# Side chains at an antibody interface with BBRPI

The target was BBRPI, a protein from Eubacteriales; the sequence used may be a single domain of it.

Target sequence: MNNDNRGTISQQGNIMRIDNALVEEVSAPNRATGYLLVSYAVLKPKGMTSIQLLRLNIGRNTVILNSFGLSMCLCDIRKGMWIDSLFSPIMTRSIPPQSSAFLIVARRELKSSVSVTTDRIAMVDVNNNFLYTGNPNNINSQIRFALSNSTTISDRNGNPVSLRSLRPGQMVRVTHANFQTASIPPQTTAFHVQLL

The binder was an antibody Fv, with heavy and light variable domains.

Starting sequences: VH: QVQLVESGAEVKKPGSSVKVSCKASGGVFKYYDYSWVRQAPGRGLEWMGRFSLQYGTTNYAQNFPGRVTITADKSTSTVYMELRSLTSDDTAVYYCARSLDTGALHVWGQGTMVTVSS VL: AIRMTQSPSTLSASVGDRVTITCRASQTIDTKLAWYQQKPGKAPKLLIYDATKVYSGVPSRFSGSGSGTEFTLTISSLQPDDFATYYCQQGYDEDELTFGQGTRLEIK

Computed backbone of the complex, before any changes:
């Protein structure tokens, strides 16, 4: 079990949010009551991370979705799954604290963090569906983006365009996976390419 | 609703060692810190050390140099404290306790009386 | 180590009295202060953590205040069940937790 990727709690106005909480316990004794016991990270002094527990109470108005945004039953959530949640800032004084969940998004894998790279196109490889950014004369400045069937490309006006329409020197904003291979140049997966 | 149950009372001779166990039930074991606190008859509370399950690390009070070892067994949800080179000054009740992230000890075992006499 | 000093060492009071126990730290501990109640032959029970937060199941007559180096535990209307010894404890130095010497509360 990968425990080092848990997210932290943040507050946006009157709503609490957590991404990548790990499900530690599920209780679904009936339609009217239920909860998820989840673990999350808290940053401590000296660069340490503390793992804390939170009980998210599930009521009839709690929305539970899978990672595709489709309705999901509390009964399908298992220990070891990952969730995102929006929940009440009002918490009990118990240990662990309890709050009412407004939204649960459940998945079996860690939510992919997306990253954004803004740079000039160094090269376009249409035959292999690669887009390179960075300095064309300095491979160590470059990132190679693999495009898939799901990758979208938009011109400055938001219209869809193909990879073959892109040219070296154009400025792009690439939304991509937050991991990279150890190769030179590093490779990652592009989700969206926006001409600037 | 976590409960901590300690092993039974011990009578020991000076120079020997004692190992007290503390079994946790009713909750998640592996993300908490567990401390040992002792209390000599008629005296105050004295923190001895801590085991952090989430980091696998220990910290020991400076008053017990090299004499205390705290370990844990995740498969049995049990924390152990071993105190070596016992003297009569070590006669006390030994408590295990679970820590909040603020250092507060919110759940306590029932205590284990250790009597050291010649 | 951070020294924690309680006052008074012994306190006598009547049922219904407002009781205040003080705890002083030898250096700032921000709000990392806990209060415990202990009865003879029993384990301590947590009352207050983070200086002011009342632990689950603790009667509302108990409250805590303070920050930095000076802290108080208050019992607003003393009950017969409150006869006990009270300890403060700092958690600021996570490597060396320390307790106050205790305050014995006697009911007249």
């Amino acid at each position: 079990m990968n425990n080092d990727n848990r997210g932290t709690i943040s507050q946006q106005g009157n709503i609490m949010r957590i991404d990548n909480a790990l499900v530690e316990e599920v209780s679904a004794p009936n339609r009217a009551t239920g909860y998820l016991l989840v673990s999350y990270a808290v940053l401590k002094p000296k660069g340490m991370t503390s793992i804390q527990l939170l009980r998210l109470n599930i009521g009839r108005n709690t929305v539970i979705l899978n990672s595709f945004g489709l309705s999901m039953c509390l009964c399908d959530i298992r220990k070891g799954m990952w969730i995102d949640s929006l929940f009440s800032p009002i918490m009990t004084r118990s240990i662990p604290p309890q709050s009412s969940a407004f939204l649960i998004v459940a998945r079996r894998e860690l939510k992919s963090s997306v990253s954004v790279t803004t740079d000039r196109i160094a090269m376009v490889d249409v035959n292999n569906n690669f887009l390179y950014t960075g300095n064309p004369n300095n491979i160590n400045s470059q990132i190679r983006f693999a495009l898939s069937n799901s990758t979208t490309i938009s011109d400055r006006n938001g219209n869809p365009v193909s990879l073959r329409s892109l040219r070296p020197g154009q400025m792009v904003r690439v939304t991509h996976a937050n991991f990279q291979t150890a190769s030179i140049p590093p490779q990652t997966t592009a989700f969206h390419v926006q001409l600037l | 609703q976590v409960q901590l149950v300690e092993s039974g009372a011990e009578v020991k001779k000076p120079g020997s060692s004692v190992k007290v166990s503390c079994k946790a039930s009713g909750g998640v074991f592996k993300y908490y810190d567990y401390s040992w606190v002792r209390q000599a008859p008629g005296r105050g509370l004295e923190w001895m050390g801590r085991f952090s399950l989430q980091y696998g690390t220990t910290n020991y009070a400076q008053n017990f140099p090299g004499r205390v070892t705290i370990t844990a067994d995740k498969s049995t949800s049990t924390v152990y404290m071993e105190l070596r080179s016992l003297t009569s000054d070590d006669t006390a009740v030994y408590y295990c306790a679970r820590s909040l992230d603020t250092g507060a000890l919110h759940v306590w075992g029932q205590g284990t009386m250790v009597t050291v006499s010649s | 180590a951070i020294r924690m000093t309680q006052s008074p060492s012994t306190l006598s009071a009547s049922v219904g009295d407002r009781v205040t126990i003080t705890c002083r730290a030898s250096q700032t501990i921000d709000t990392k202060l806990a209060w415990y109640q202990q009865k003879p032959g029993k384990a301590p029970k947590l009352l207050i953590y983070d200086a002011t937060k009342v632990y689950s199941g603790v009667p509302s007559r108990f409250s805590g205040s303070g920050s930095g180096t000076e802290f108080t535990l208050t019992i607003s209307s003393l009950q017969p069940d409150d006869f006990a010894t009270y300890y403060c404890q700092q958690g600021y130095d996570e490597d060396e937790l320390t307790f106050g010497q205790g305050t014995r509360l006697e009911i007249k």

The site comprised strand residues, including Glu24, Leu37, Ser39, Lys44 and Met48 to Leu53, and loop residues Arg6 and Arg93 to Pro96. Binder residues carry the prefix H: or L:, and target residues carry none. Numbering is sequential along each chain and follows no antibody scheme.

Every structure, and every gain or loss reported here, was computed rather than measured. Each variant was made from the running best and compared with it. That role fell first to the starting design, which could not be placed reliably on the target.

## CDR-H2 and the strand edge

When H:p.Tyr55Arg was introduced, the predicted complex was far tighter. The Fv now took up a defined position, although H:Arg55, in CDR-H2, only grazed Met48. So light a contact does not explain so large a change. This variant became the running best.

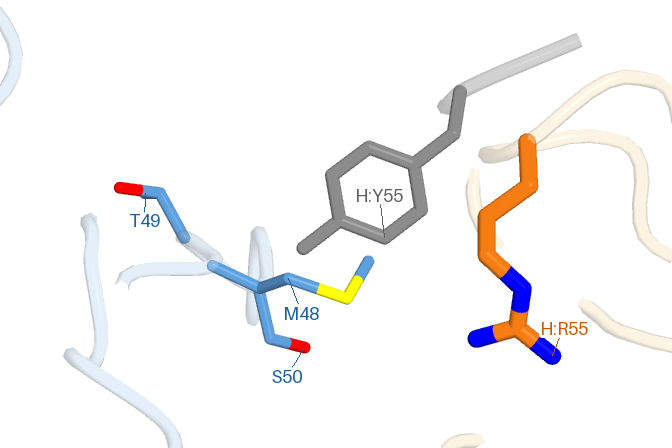
H:p.Tyr55Arg near Met48, Thr49 and Ser50, with the old side chain gray, the new one orange and target residues blue. Here and below, any dashes link polar atoms that lie close in one sampled model; the discussion ignores those that don't recur across predictions.

## Around the rings of CDR-H1 and CDR-L2

After H:p.Tyr31Asp + L:p.Tyr55Pro, predicted affinity was far lower, and the model no longer placed the Fv reliably. H:Tyr31 in CDR-H1 had hydrogen-bonded to Arg6 and Glu24 while lying against Glu24, Ser39, Ile51 and Leu53. L:Tyr55 in CDR-L2 had covered Ser94 and Ile95. Both replacements removed a broad ring, and aspartate may also have been repelled by Glu24, but this variant could not apportion the blame.

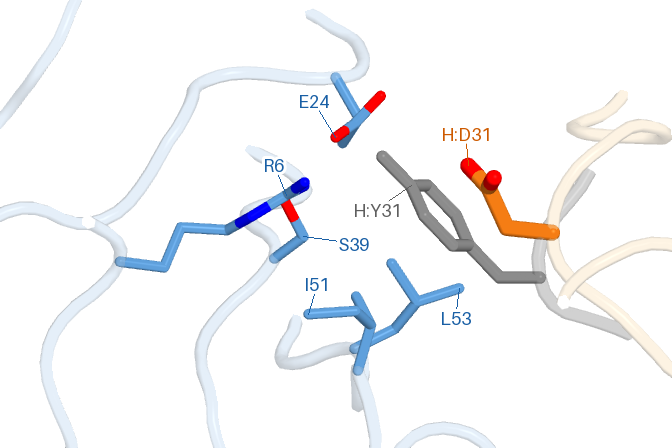
H:p.Tyr31Asp, overlaid on the earlier design's pose, with Arg6, Glu24, Ser39, Ile51 and Leu53.

For H:p.Tyr32Trp, predicted affinity was greatly diminished versus the running best. The CDR-H1 tyrosine had rested on Leu53, whereas tryptophan left no dependable binding arrangement. The larger ring may not have fitted among its existing neighbours.

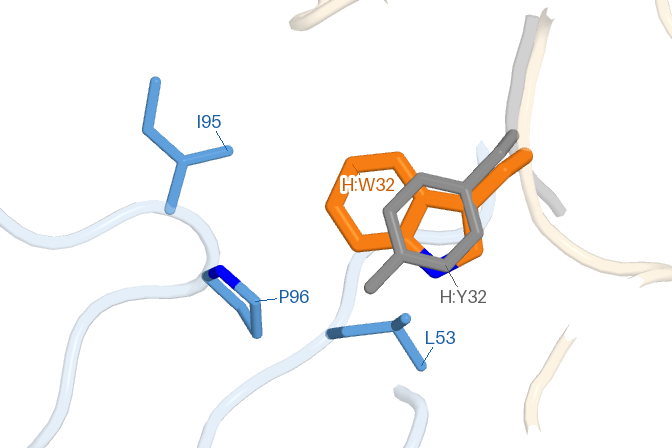
H:p.Tyr32Trp, overlaid on the earlier design's pose, with Leu53, Ile95 and Pro96.

## CDR-H3 and the Arg93–Pro96 loop

The H:p.Arg55Tyr + H:p.Leu100Gln + H:p.His106Asp variant showed poorer predicted binding. In CDR-H3, H:Leu100 had nestled against Leu53, Ile95 and Pro96, but glutamine lay against Gln52 instead. H:Asp106 still touched Ile95 without the histidine's hydrogen bond to its backbone. The restored H:Tyr55 bonded to the Thr49 backbone, and H:Arg98 to that of Ile95, while L:Tyr49 slipped off Ile95. Lost hydrophobic cover plausibly outweighed the new bonds, though no single substitution could be blamed.

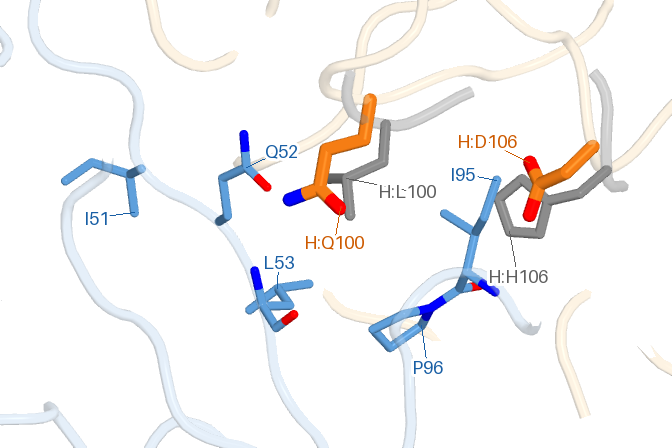
H:p.Leu100Gln + H:p.His106Asp with Ile51, Gln52, Leu53, Ile95 and Pro96.

When L:p.Tyr55Pro was introduced alone, the modelled complex was far weaker. Where tyrosine had covered Ser94 and Ile95, proline merely brushed Arg93 and Ile95. The heavy chain shifted too: H:Val28 left Leu37, and H:Tyr31 and H:Leu100 left Leu53. This suggested that the light-chain ring helped seat the whole Fv.

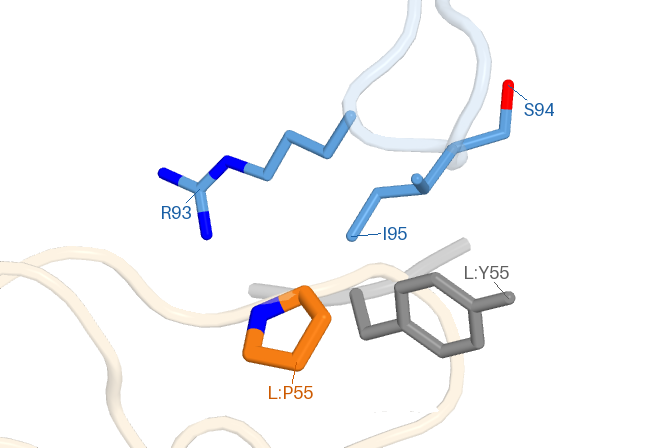
L:p.Tyr55Pro with Arg93, Ser94 and Ile95.

After H:p.Asp101Tyr + L:p.Tyr49Asp, predicted affinity was much lower, with no reliable placement of the binder. H:Asp101 in CDR-H3 had lain against Gln52 and hydrogen-bonded to it. The framework residue L:Tyr49 had bonded to the Arg93 backbone and leaned on Arg93 and Ile95. Either loss could have mattered. Aspartate might seem a natural partner for arginine, but it lacks the reach and flat surface that tyrosine had offered.

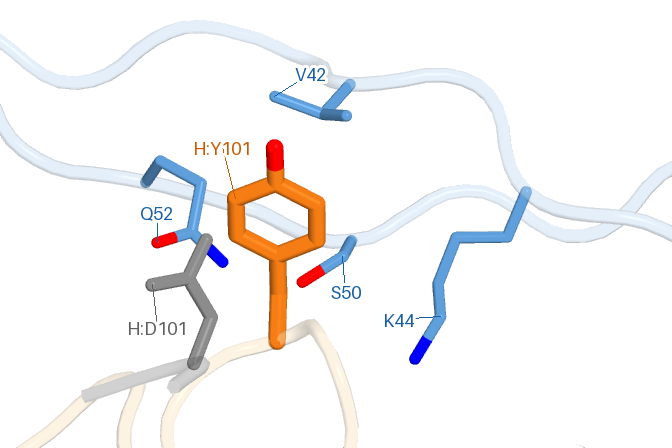
H:p.Asp101Tyr with Val42, Lys44, Ser50 and Gln52.

## Between Leu53 and the loop

For H:p.Tyr32His, predicted affinity fell far below that of the running best. The tyrosine's contact with Leu53 gave way to an uncertain pose. A smaller, more polar ring was probably a poor partner for leucine.

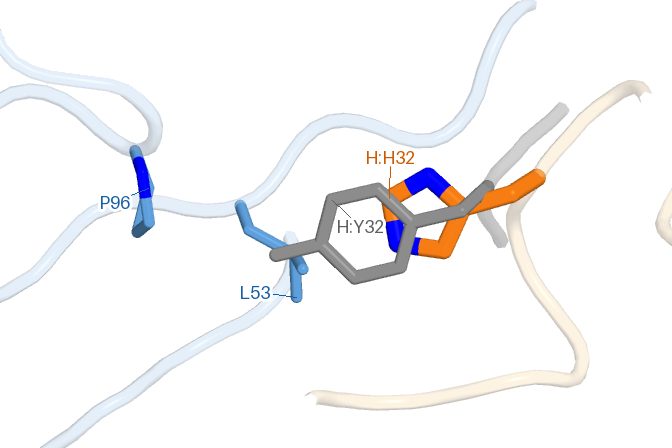
H:p.Tyr32His with Leu53 and Pro96.

The H:p.Tyr32Trp + H:p.Leu100Gln variant showed better predicted binding and became the running best. H:Trp32 kept the Leu53 contact and extended to Ile95 and Pro96, spanning the patch that H:Leu100 had occupied. H:Gln100 lay against Gln52 and Ile95, while H:Tyr31 lost touch with Leu53.

Tryptophan alone had been strongly disfavored, so its effect depended on position 100. Most likely, tryptophan and leucine competed for the same space, and flexible glutamine made room.

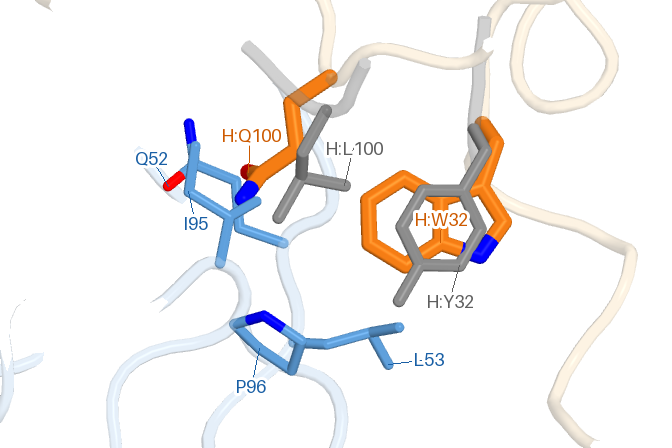
H:p.Tyr32Trp + H:p.Leu100Gln with Gln52, Leu53, Ile95 and Pro96.

## The loop and the strand face

When L:p.Tyr55Val was introduced, the predicted complex was much weaker. Valine gave up the packing on Ser94 and Ile95 and scarcely reached Arg93. H:His106 lost its bond to the Ile95 backbone, and L:Tyr49 lost both its bond and its packing with Arg93. A small hydrophobic side chain apparently could not replace the ring or support the neighbouring contacts.

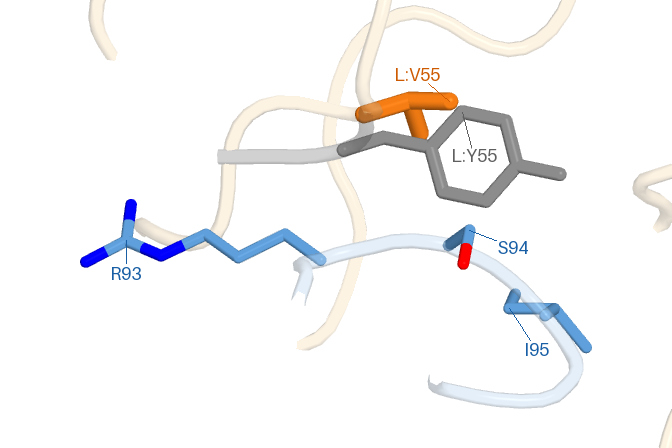
L:p.Tyr55Val with Arg93, Ser94 and Ile95.

After H:p.Tyr31Phe + H:p.Gln54Tyr, computed affinity was far lower. H:Phe31 still lay against Arg6, Glu24 and Ile51, but it left Ser39 and had no hydroxyl to bond with Arg6 and Glu24. In CDR-H2, H:Tyr54 touched Ile51 without the glutamine's backbone hydrogen bond. H:Lys30 also came close to the like-charged Arg6, and L:Ser56 lost its backbone bond with Arg93. Packing seemed a poor substitute for these polar contacts, though the substitutions were not tested separately.

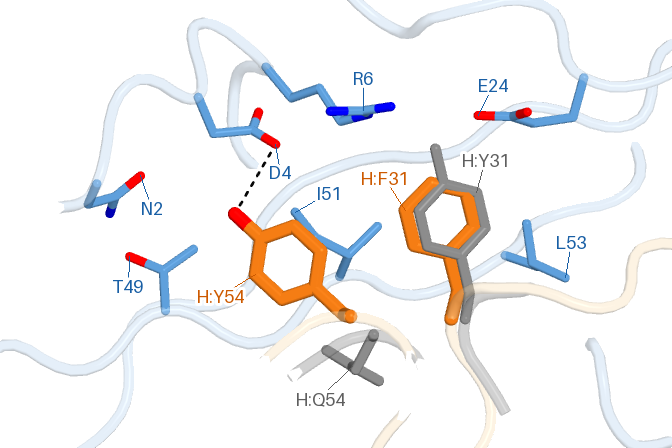
H:p.Tyr31Phe + H:p.Gln54Tyr with nearby residues including Arg6, Glu24, Thr49, Ile51 and Leu53.

## CDR-H3 beside Lys44

For H:p.Thr58Ala + H:p.Asp101Glu + H:p.Thr102Asp, predicted affinity improved over the running best, and all three were carried forward. H:Asp101 had by then formed a salt bridge with Lys44 and a hydrogen bond to Ser50, and glutamate preserved both. Positions 58 in CDR-H2 and 102 in CDR-H3 made no lasting target contact before or after. H:Arg55 gained a bond to the Thr49 backbone. Glutamate's reach or the added negative charge near Lys44 may have helped, but no substitution could be credited individually.

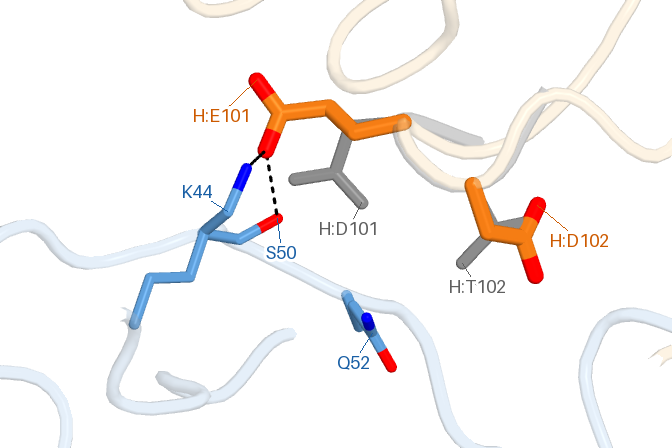
H:p.Asp101Glu + H:p.Thr102Asp with Lys44, Ser50 and Gln52.

## Where both chains met the loop

The L:p.Tyr55Asn variant showed poorer predicted binding. Asparagine only skimmed Arg93, leaving the tyrosine's contacts with Ser94 and Ile95 unreplaced, and L:Ser56 lost its backbone bond with Arg93. Like proline and valine, it was probably too small to cover the loop.

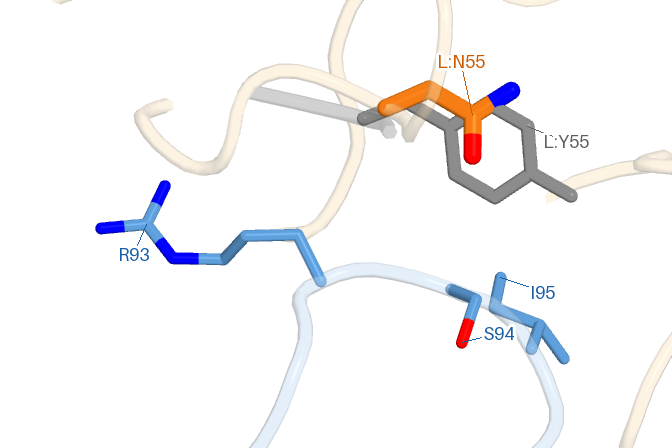
L:p.Tyr55Asn with Arg93, Ser94 and Ile95.

When H:p.Gln100Asp + H:p.His106Gln + L:p.Tyr49Gly was introduced, the modelled complex was far weaker. H:Asp100 left Ile95 and hardly met Gln52. H:Gln106 stayed against Ile95 but lost the backbone bond, and L:Gly49 retained none of the tyrosine's hold on Arg93 and Ile95. H:Trp32 also left Pro96, and H:Tyr31 left Ser39.

There were gains: H:Asp102 formed a salt bridge with Lys44, while H:Arg55 moved away from that lysine and settled on Met48. These apparently could not offset the combined losses along the loop.

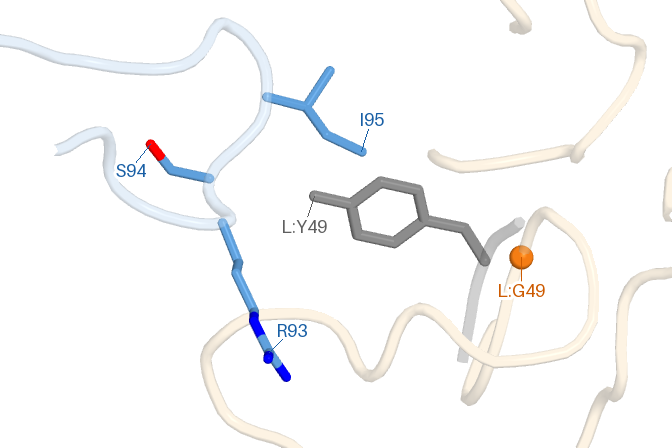
L:p.Tyr49Gly with Arg93, Ser94 and Ile95.

After H:p.Trp32Phe + L:p.Thr52Lys + L:p.Ser56Gly, predicted affinity was lower. Phenylalanine kept Leu53 but fell short of Ile95 and Pro96. In CDR-L2, L:Lys52 lost the threonine's faint contact with Arg93, and L:Gly56 kept the backbone bond to Arg93 but no longer lay against Ser94. H:His106 and L:Tyr49 lost their bonds to the loop backbone, and H:Tyr31 stopped packing against Arg6. Reduced coverage of the loop was a plausible cause, though the individual effects were unresolved.

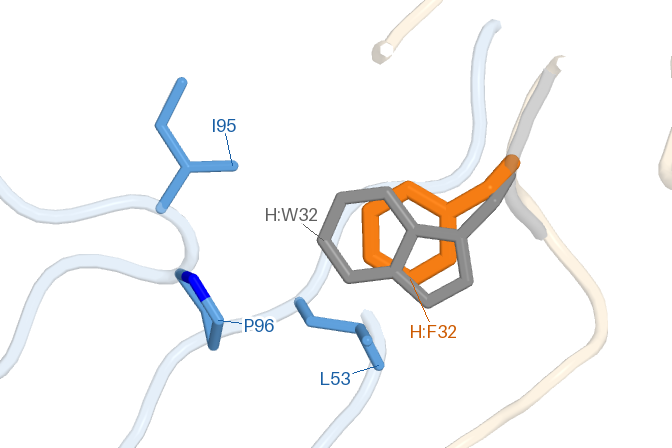
H:p.Trp32Phe with Leu53, Ile95 and Pro96.

## What the target wants from a binder

The best design overall carried H:p.Tyr32Trp + H:p.Tyr55Arg + H:p.Thr58Ala + H:p.Leu100Gln + H:p.Asp101Glu + H:p.Thr102Asp, with the light chain unchanged. It had a confidently modelled interface and far better predicted binding than the start.

Final sequences: VH: QVQLVESGAEVKKPGSSVKVSCKASGGVFKYWDYSWVRQAPGRGLEWMGRFSLQRGTANYAQNFPGRVTITADKSTSTVYMELRSLTSDDTAVYYCARSQEDGALHVWGQGTMVTVSS VL: AIRMTQSPSTLSASVGDRVTITCRASQTIDTKLAWYQQKPGKAPKLLIYDATKVYSGVPSRFSGSGSGTEFTLTISSLQPDDFATYYCQQGYDEDELTFGQGTRLEIK

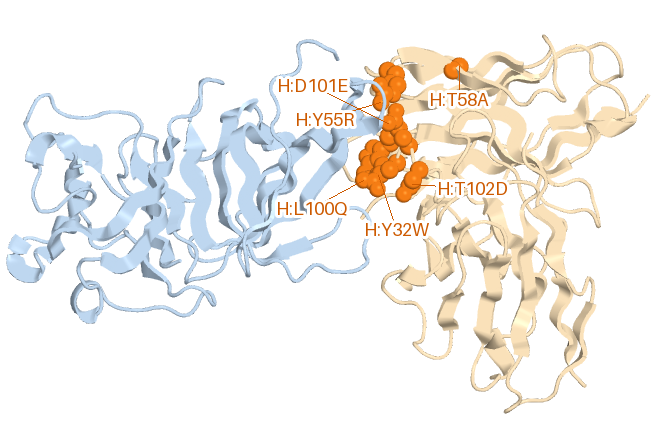
The final complex, with the target pale blue, the binder pale orange and side chains that differ from the start as orange spheres.

The predictions favored broad aromatic cover of the Arg93–Pro96 loop, together with hydrogen bonds to its backbone. The clearest case was L:Tyr55 over Ser94 and Ile95, where proline, valine and asparagine each did worse. L:Tyr49, L:Ser56 and H:His106 supplied the backbone bonds, although they were only ever replaced alongside other residues. Across Leu53, Ile95 and Pro96, the preferred arrangement was H:Trp32 paired with H:Gln100.

On the strands, the best model used the ring and hydroxyl of H:Tyr31 at Arg6 and Glu24, a small hydrophobic H:Val28 at Leu37 and Leu53, and the amide side chain of H:Gln54 at Ile51. H:Arg55 bonded to the Thr49 backbone and was favored despite lying near Lys44. That lysine was met by acidic side chains, H:Glu101 and L:Glu94.

The predictions argued against shrinking the interface rings, placing histidine at H:32, pairing H:Trp32 with H:Leu100, and trading established hydrogen bonds for packing alone.